# Side-chain changes at a nanobody interface with a bacterial ankyrin repeat protein

The starting design is a 120-residue nanobody (VHH) that rests against its target, a bacterial ankyrin repeat domain-containing protein, using all three CDR loops and part of its framework. All structures and binding changes described here are computational predictions, not experimental observations.

Target sequence: MNRKQFLTAGITTTGFLVVSPTSAFANQIQDGAQLDKKVVAEFVGAGHGKVEKVKELLEEYPTLLNAAHDWKHGDFETALGAASHVGHLELAQYLIDKGAQANIFTAALFGRIDIIKPMLDLFPSALHAKGPHGFTLLHHAKKGGDTAKEVTEYLTSLGAKETKIALY

Starting nanobody: EVQLVESGGGVVQPGGSLRLSCAASGFTISDYYMYWYRQAAGIERELIASIFDDGSTYYVDSVKGRFTISRDNSENTMYLQMNSLRAEDTGLYYCAAQNPYSADGDKEYWGQGTLVTVSS

Numbering is sequential along each chain and follows no antibody scheme. The binder's CDR1 meets target His48 and Lys50, and its CDR2 forms salt bridges to that lysine through Asp53 and Asp54. Framework Tyr37 hydrogen-bonds to target Lys143 and the Val86 backbone, while CDR3 reaches target Gly45, Trp71, Lys72, His133 and Phe135.

Each mutant is built on, and compared with, the best design so far, called the incumbent. All changes are to the binder.

## The CDR loops around target His48

Pro100Ile/Tyr101Leu has a strongly negative predicted effect. In the incumbent, binder Pro100 lies against target Gly45, His48 and Trp71, and binder Tyr101 hydrogen-bonds to the backbone of target Glu42 and Ala46. The mutant cannot be placed reliably on the target. Losing the proline's rigidity or the tyrosine's bonds could each contribute.

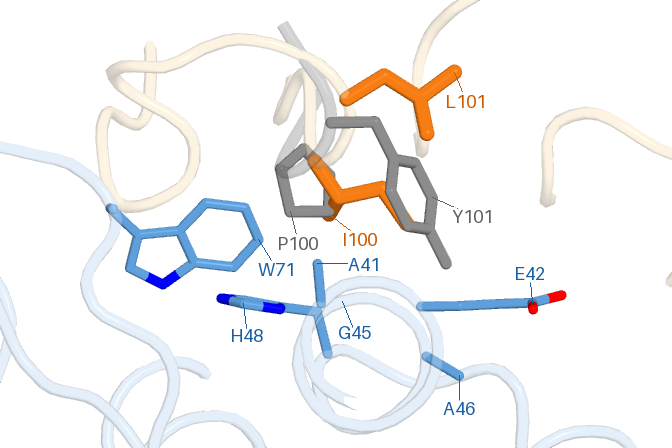
Pro100Ile/Tyr101Leu near target Glu42, Gly45, His48 and Trp71, with old side chains in gray, new ones in orange and target residues in blue. Here and below, any dashes link polar atoms that lie close in one sampled model; the discussion ignores those that don't recur across predictions.

With Tyr33Lys/Asp106Glu, predicted binding is much weaker. Binder Tyr33 ordinarily touches target His48 and Lys50, while binder Asp106 pairs with target Lys72 but also sits near the like-charged Asp75. No dependable complex emerges. A lysine facing target Lys50 may be repelled, and glutamate keeps an acid near target Asp75, but the two effects cannot be separated.

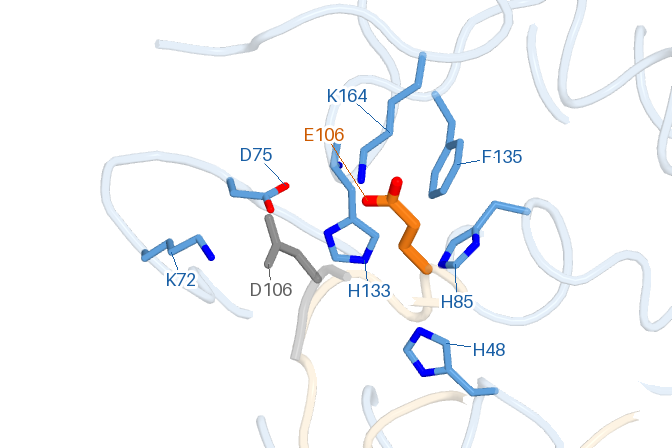
Asp106Glu with target Lys72, Asp75, His85 and His133.

Phe52Glu/Tyr101Gly is computed to be highly unfavorable. It removes two binder rings, Phe52 from target Gly49 and Lys50, and Tyr101 from the target helix around Gly45. The resulting binding mode is uncertain, and this pair alone does not show which loss matters.

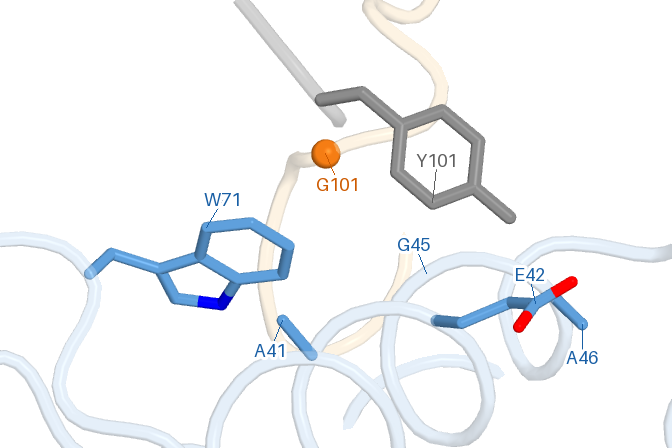
Tyr101Gly beside target Glu42, Gly45, Ala46 and Trp71.

Tyr58Phe/Asp106Phe is expected to enhance affinity, and the mutant becomes the incumbent. Binder residue 58 stays against target His88 and adds Val51. Binder residue 106 gives up its salt bridge to target Lys72, escapes the repulsion from Asp75, and now contacts His48 and His85 as well as His133. An aromatic ring plausibly suits this histidine-lined surface, although either change could supply the gain.

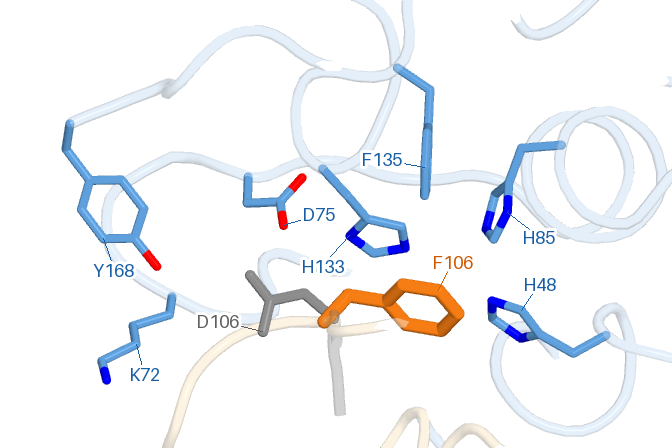
Asp106Phe among target His48, Lys72, Asp75, His85 and His133.

Tyr33Phe is predicted to be very harmful. In the new incumbent, binder Tyr33 hydrogen-bonds to the backbone of target Gly45 and leans on His48 and Lys50. Phenylalanine lacks only the hydroxyl, yet the mutant has no well-defined position, which suggests that this polar group helps anchor CDR1.

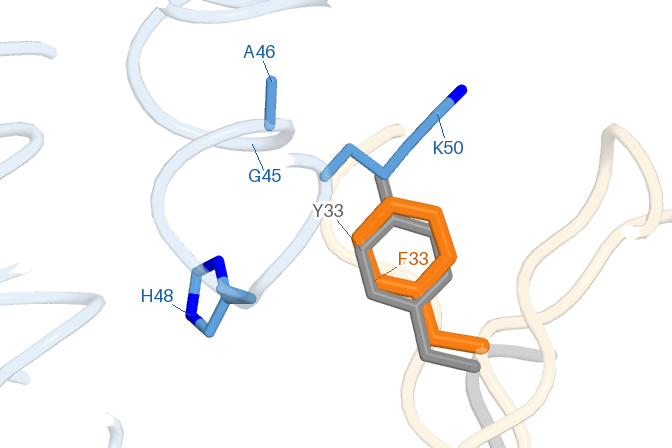
Tyr33Phe with target Gly45, Ala46, His48 and Lys50.

## The CDR3 margin and the CDR2 patch

The predicted effect of Lys107Ala is large and negative. Binder Lys107 only grazes target Lys164, so its contacts do not explain why the mutant fails to dock convincingly.

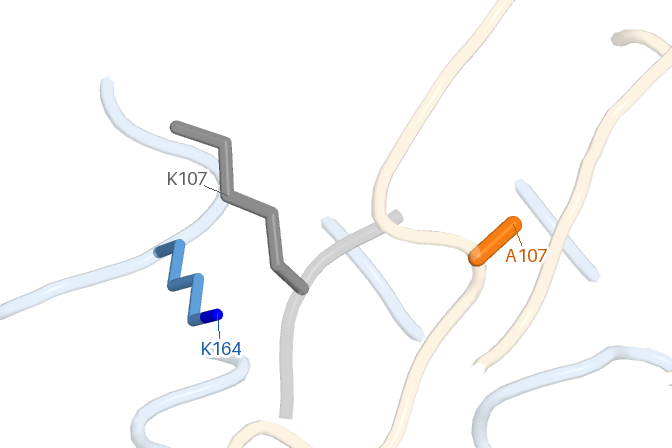
Lys107Ala and target Lys164.

Gly105Ala is expected to reduce affinity sharply. Binder Gly105 makes only marginal contact with target Lys72, but adding a methyl group leaves no trustworthy complex. Glycine allows backbone angles that alanine disfavors, and CDR3 may need that freedom here.

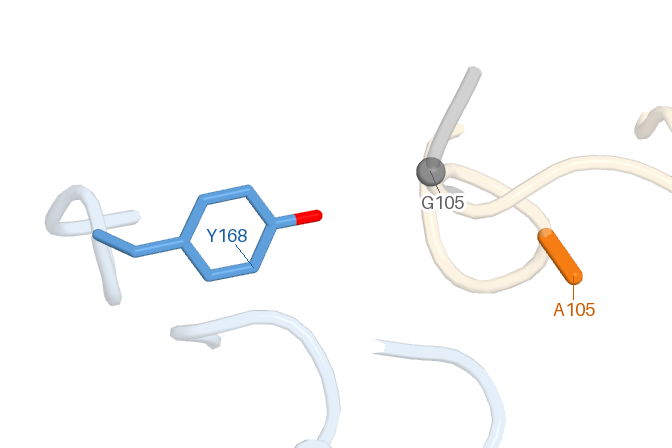
Gly105Ala and target Tyr168.

Phe52Glu, now made alone, gives far weaker predicted binding. The incumbent's ring covers target Gly49 and Lys50, whereas the mutant's contacts cannot be assigned. Although glutamate might seem a natural partner for that lysine, the starting design already offers it binder Asp53 and Asp54. Another acid probably crowds like charges while sacrificing a flat packing surface.

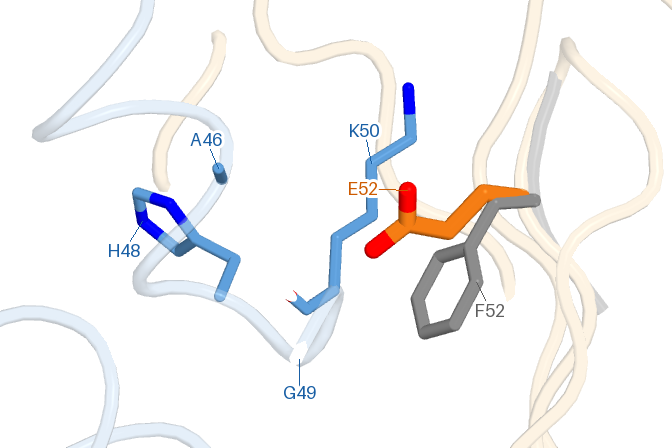
Phe52Glu near target His48, Gly49 and Lys50.

## CDR3 along target Trp71, His133 and Phe135

Tyr101Gly, also made alone, is computed to be favorable and is carried forward. In the incumbent, binder Tyr101 rests on target Gly45 and Trp71 without its original hydrogen bonds, and glycine merely brushes Trp71. Binder Tyr37 also loses its bond to target Lys143, while binder Pro100 and Glu108 ease away from target Trp71 and Phe135, respectively. These losses do not account for the gain, which may reflect a less strained loop. In hindsight, Phe52Glu is the likelier liability in the earlier pair.

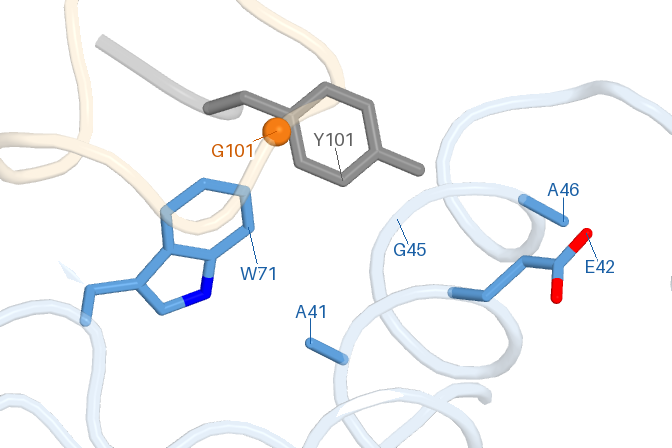
Tyr101Gly with target Ala41, Glu42, Gly45, Ala46 and Trp71.

For Glu108Leu, the predicted effect is strongly negative. Binder Glu108 scarcely reaches target Phe135 at this stage. Leucine could in principle pack against that ring, but no reliable arrangement is found, and the slight original contact offers no explanation.

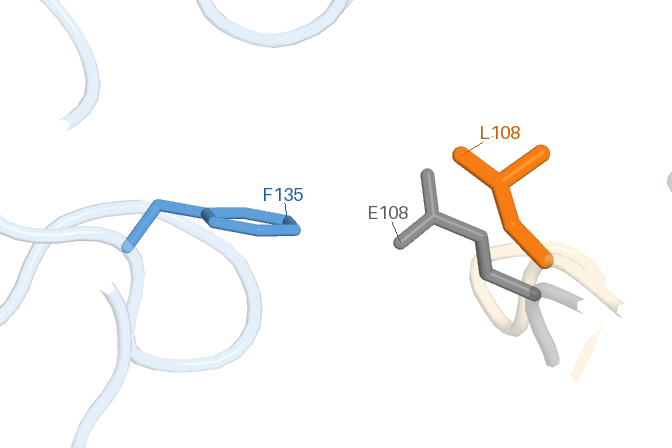
Glu108Leu beside target Phe135.

Ser102Tyr/Phe106Thr is predicted to be severely harmful. Binder Ser102 lightly touches target His69, while binder Phe106 nestles among target His48, Trp71, His85 and His133. The mutant's placement is unresolved. Threonine may be too small to replace the ring, tyrosine may be too bulky for the loop, or both.

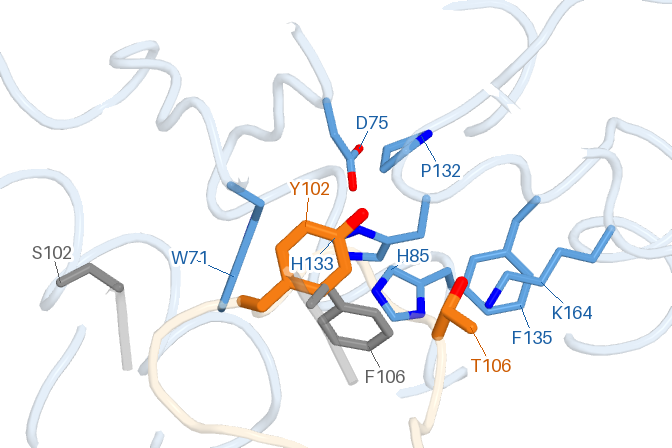
Ser102Tyr/Phe106Thr with target Trp71, His85, His133 and Phe135.

Predicted binding becomes much weaker with the reversion Phe106Asp. It removes the ring from the same histidines and tryptophan, and no credible complex remains. This single change shows that the incumbent depends on binder Phe106, probably because it provides packing without bringing a negative charge near target Asp75.

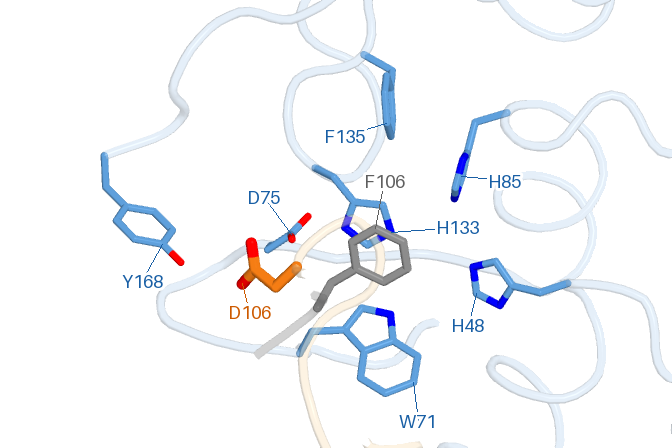
Phe106Asp among target His48, Trp71, Asp75, His85 and His133.

## The surface facing target His48, His85 and Val86

Gln98Glu is expected to enhance affinity greatly, and it joins the incumbent. Both side chains only skim target His48, His85 and Val86, but neighboring contacts shift. Binder Phe52 and Pro100 gain packing against target His48, binder Tyr35 trades its bond to the His48 backbone for contact with target Val86, and binder Phe106 leaves target His48 and Trp71. The acid may complement the nearby histidines or reseat the loops, although its direct contacts do not establish why the gain is so large.

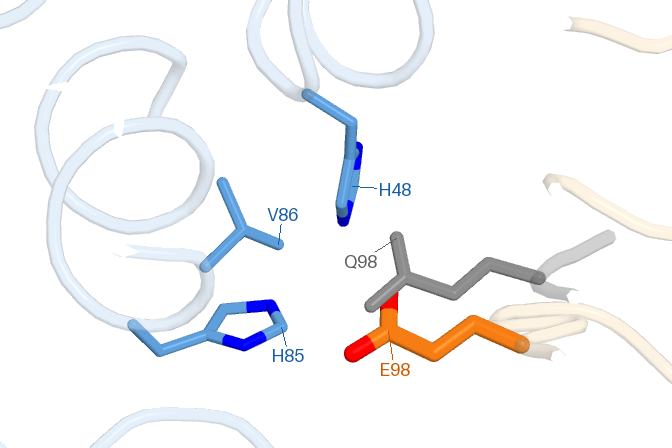
Gln98Glu with target His48, His85 and Val86.

Tyr35Phe is predicted to be harmless but no real improvement, so the incumbent stays. Either ring lies against target Val86, and binder Leu47 picks up a contact with target Gly87. The hydroxyl appears dispensable, consistent with its hydrogen bond to the target having already gone.

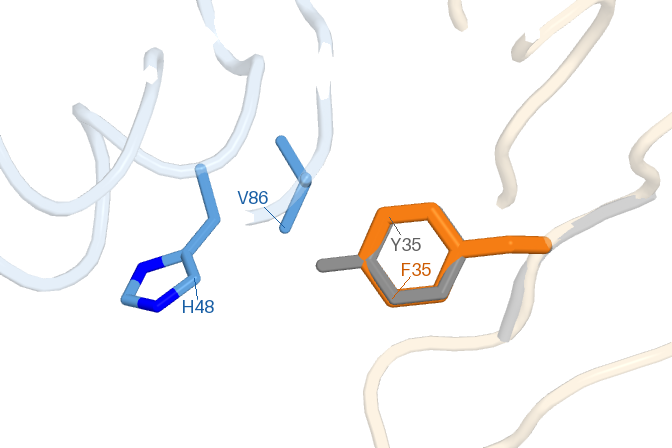
Tyr35Phe near target His48 and Val86.

Glu98His is computed to be unfavorable and is not retained. The histidine packs against target His48, binder Tyr33 and Tyr35 recover their bonds to the target backbone, and Tyr33 again meets target Lys50. A like-charge approach between binder Asp61 and target Glu90 also disappears. However, binder Phe52 and Pro100 lose their hold on target His48. That packing, or the charge of Glu98, may outweigh everything gained.

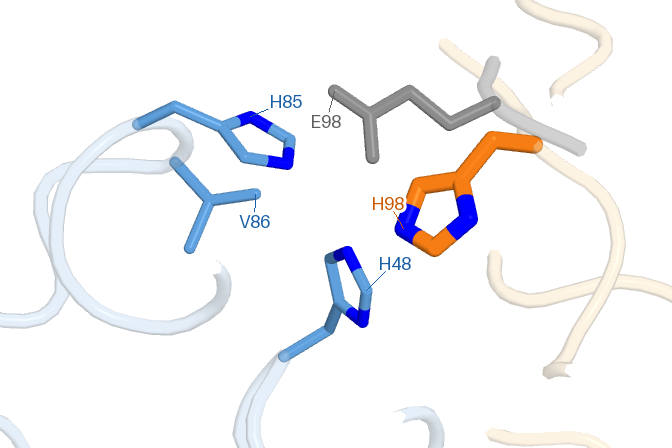
Glu98His with target His48, His85 and Val86.

## The interface as a whole

The best design carries Tyr58Phe/Gln98Glu/Tyr101Gly/Asp106Phe. Its predicted binding is far stronger than that of the starting design, and its interface is modelled with confidence.

Best design: EVQLVESGGGVVQPGGSLRLSCAASGFTISDYYMYWYRQAAGIERELIASIFDDGSTFYVDSVKGRFTISRDNSENTMYLQMNSLRAEDTGLYYCAAENPGSADGFKEYWGQGTLVTVSS

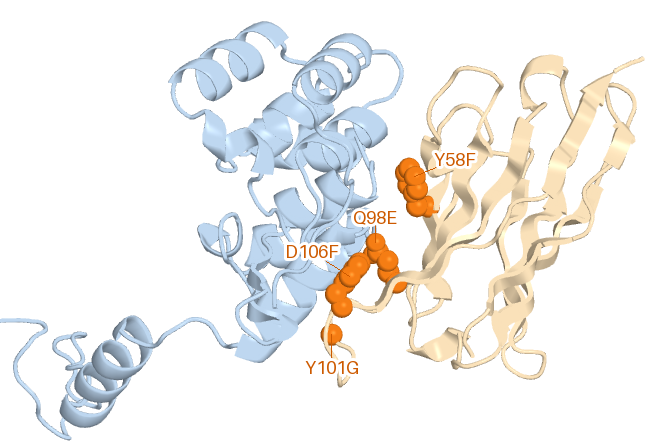
The whole complex, with the target in pale blue, the binder in pale orange and side chains that differ from the start as orange spheres.

Around target Gly45, His48 and Lys50, the predictions favor a binder with tyrosine at 33 and an aromatic ring at 52. They also favor phenylalanine at 106, which ends up against target His133, Phe135 and Lys164. Glutamate is preferred to glutamine or histidine at 98. Glycine is preferred to tyrosine at 101, and in the best design the backbones of binder Gly101 and Ser102 hydrogen-bond to target Lys72. Either tyrosine or phenylalanine serves at 35.

Other modelled contacts are not tested individually. Binder Asp53 and Asp54 pair with target Lys50, binder Tyr37 bonds to target Val86 and Lys143, binder Leu47 and Phe58 cover target His88, and binder Pro100 meets target His48 and Trp71.

The predictions argue against replacing the binder's rings at 52 or 106 with acids, or removing the hydroxyl of Tyr33. They also favor keeping binder Gly105, Lys107 and Glu108, where light contact with the target does not mean that a residue is free to change.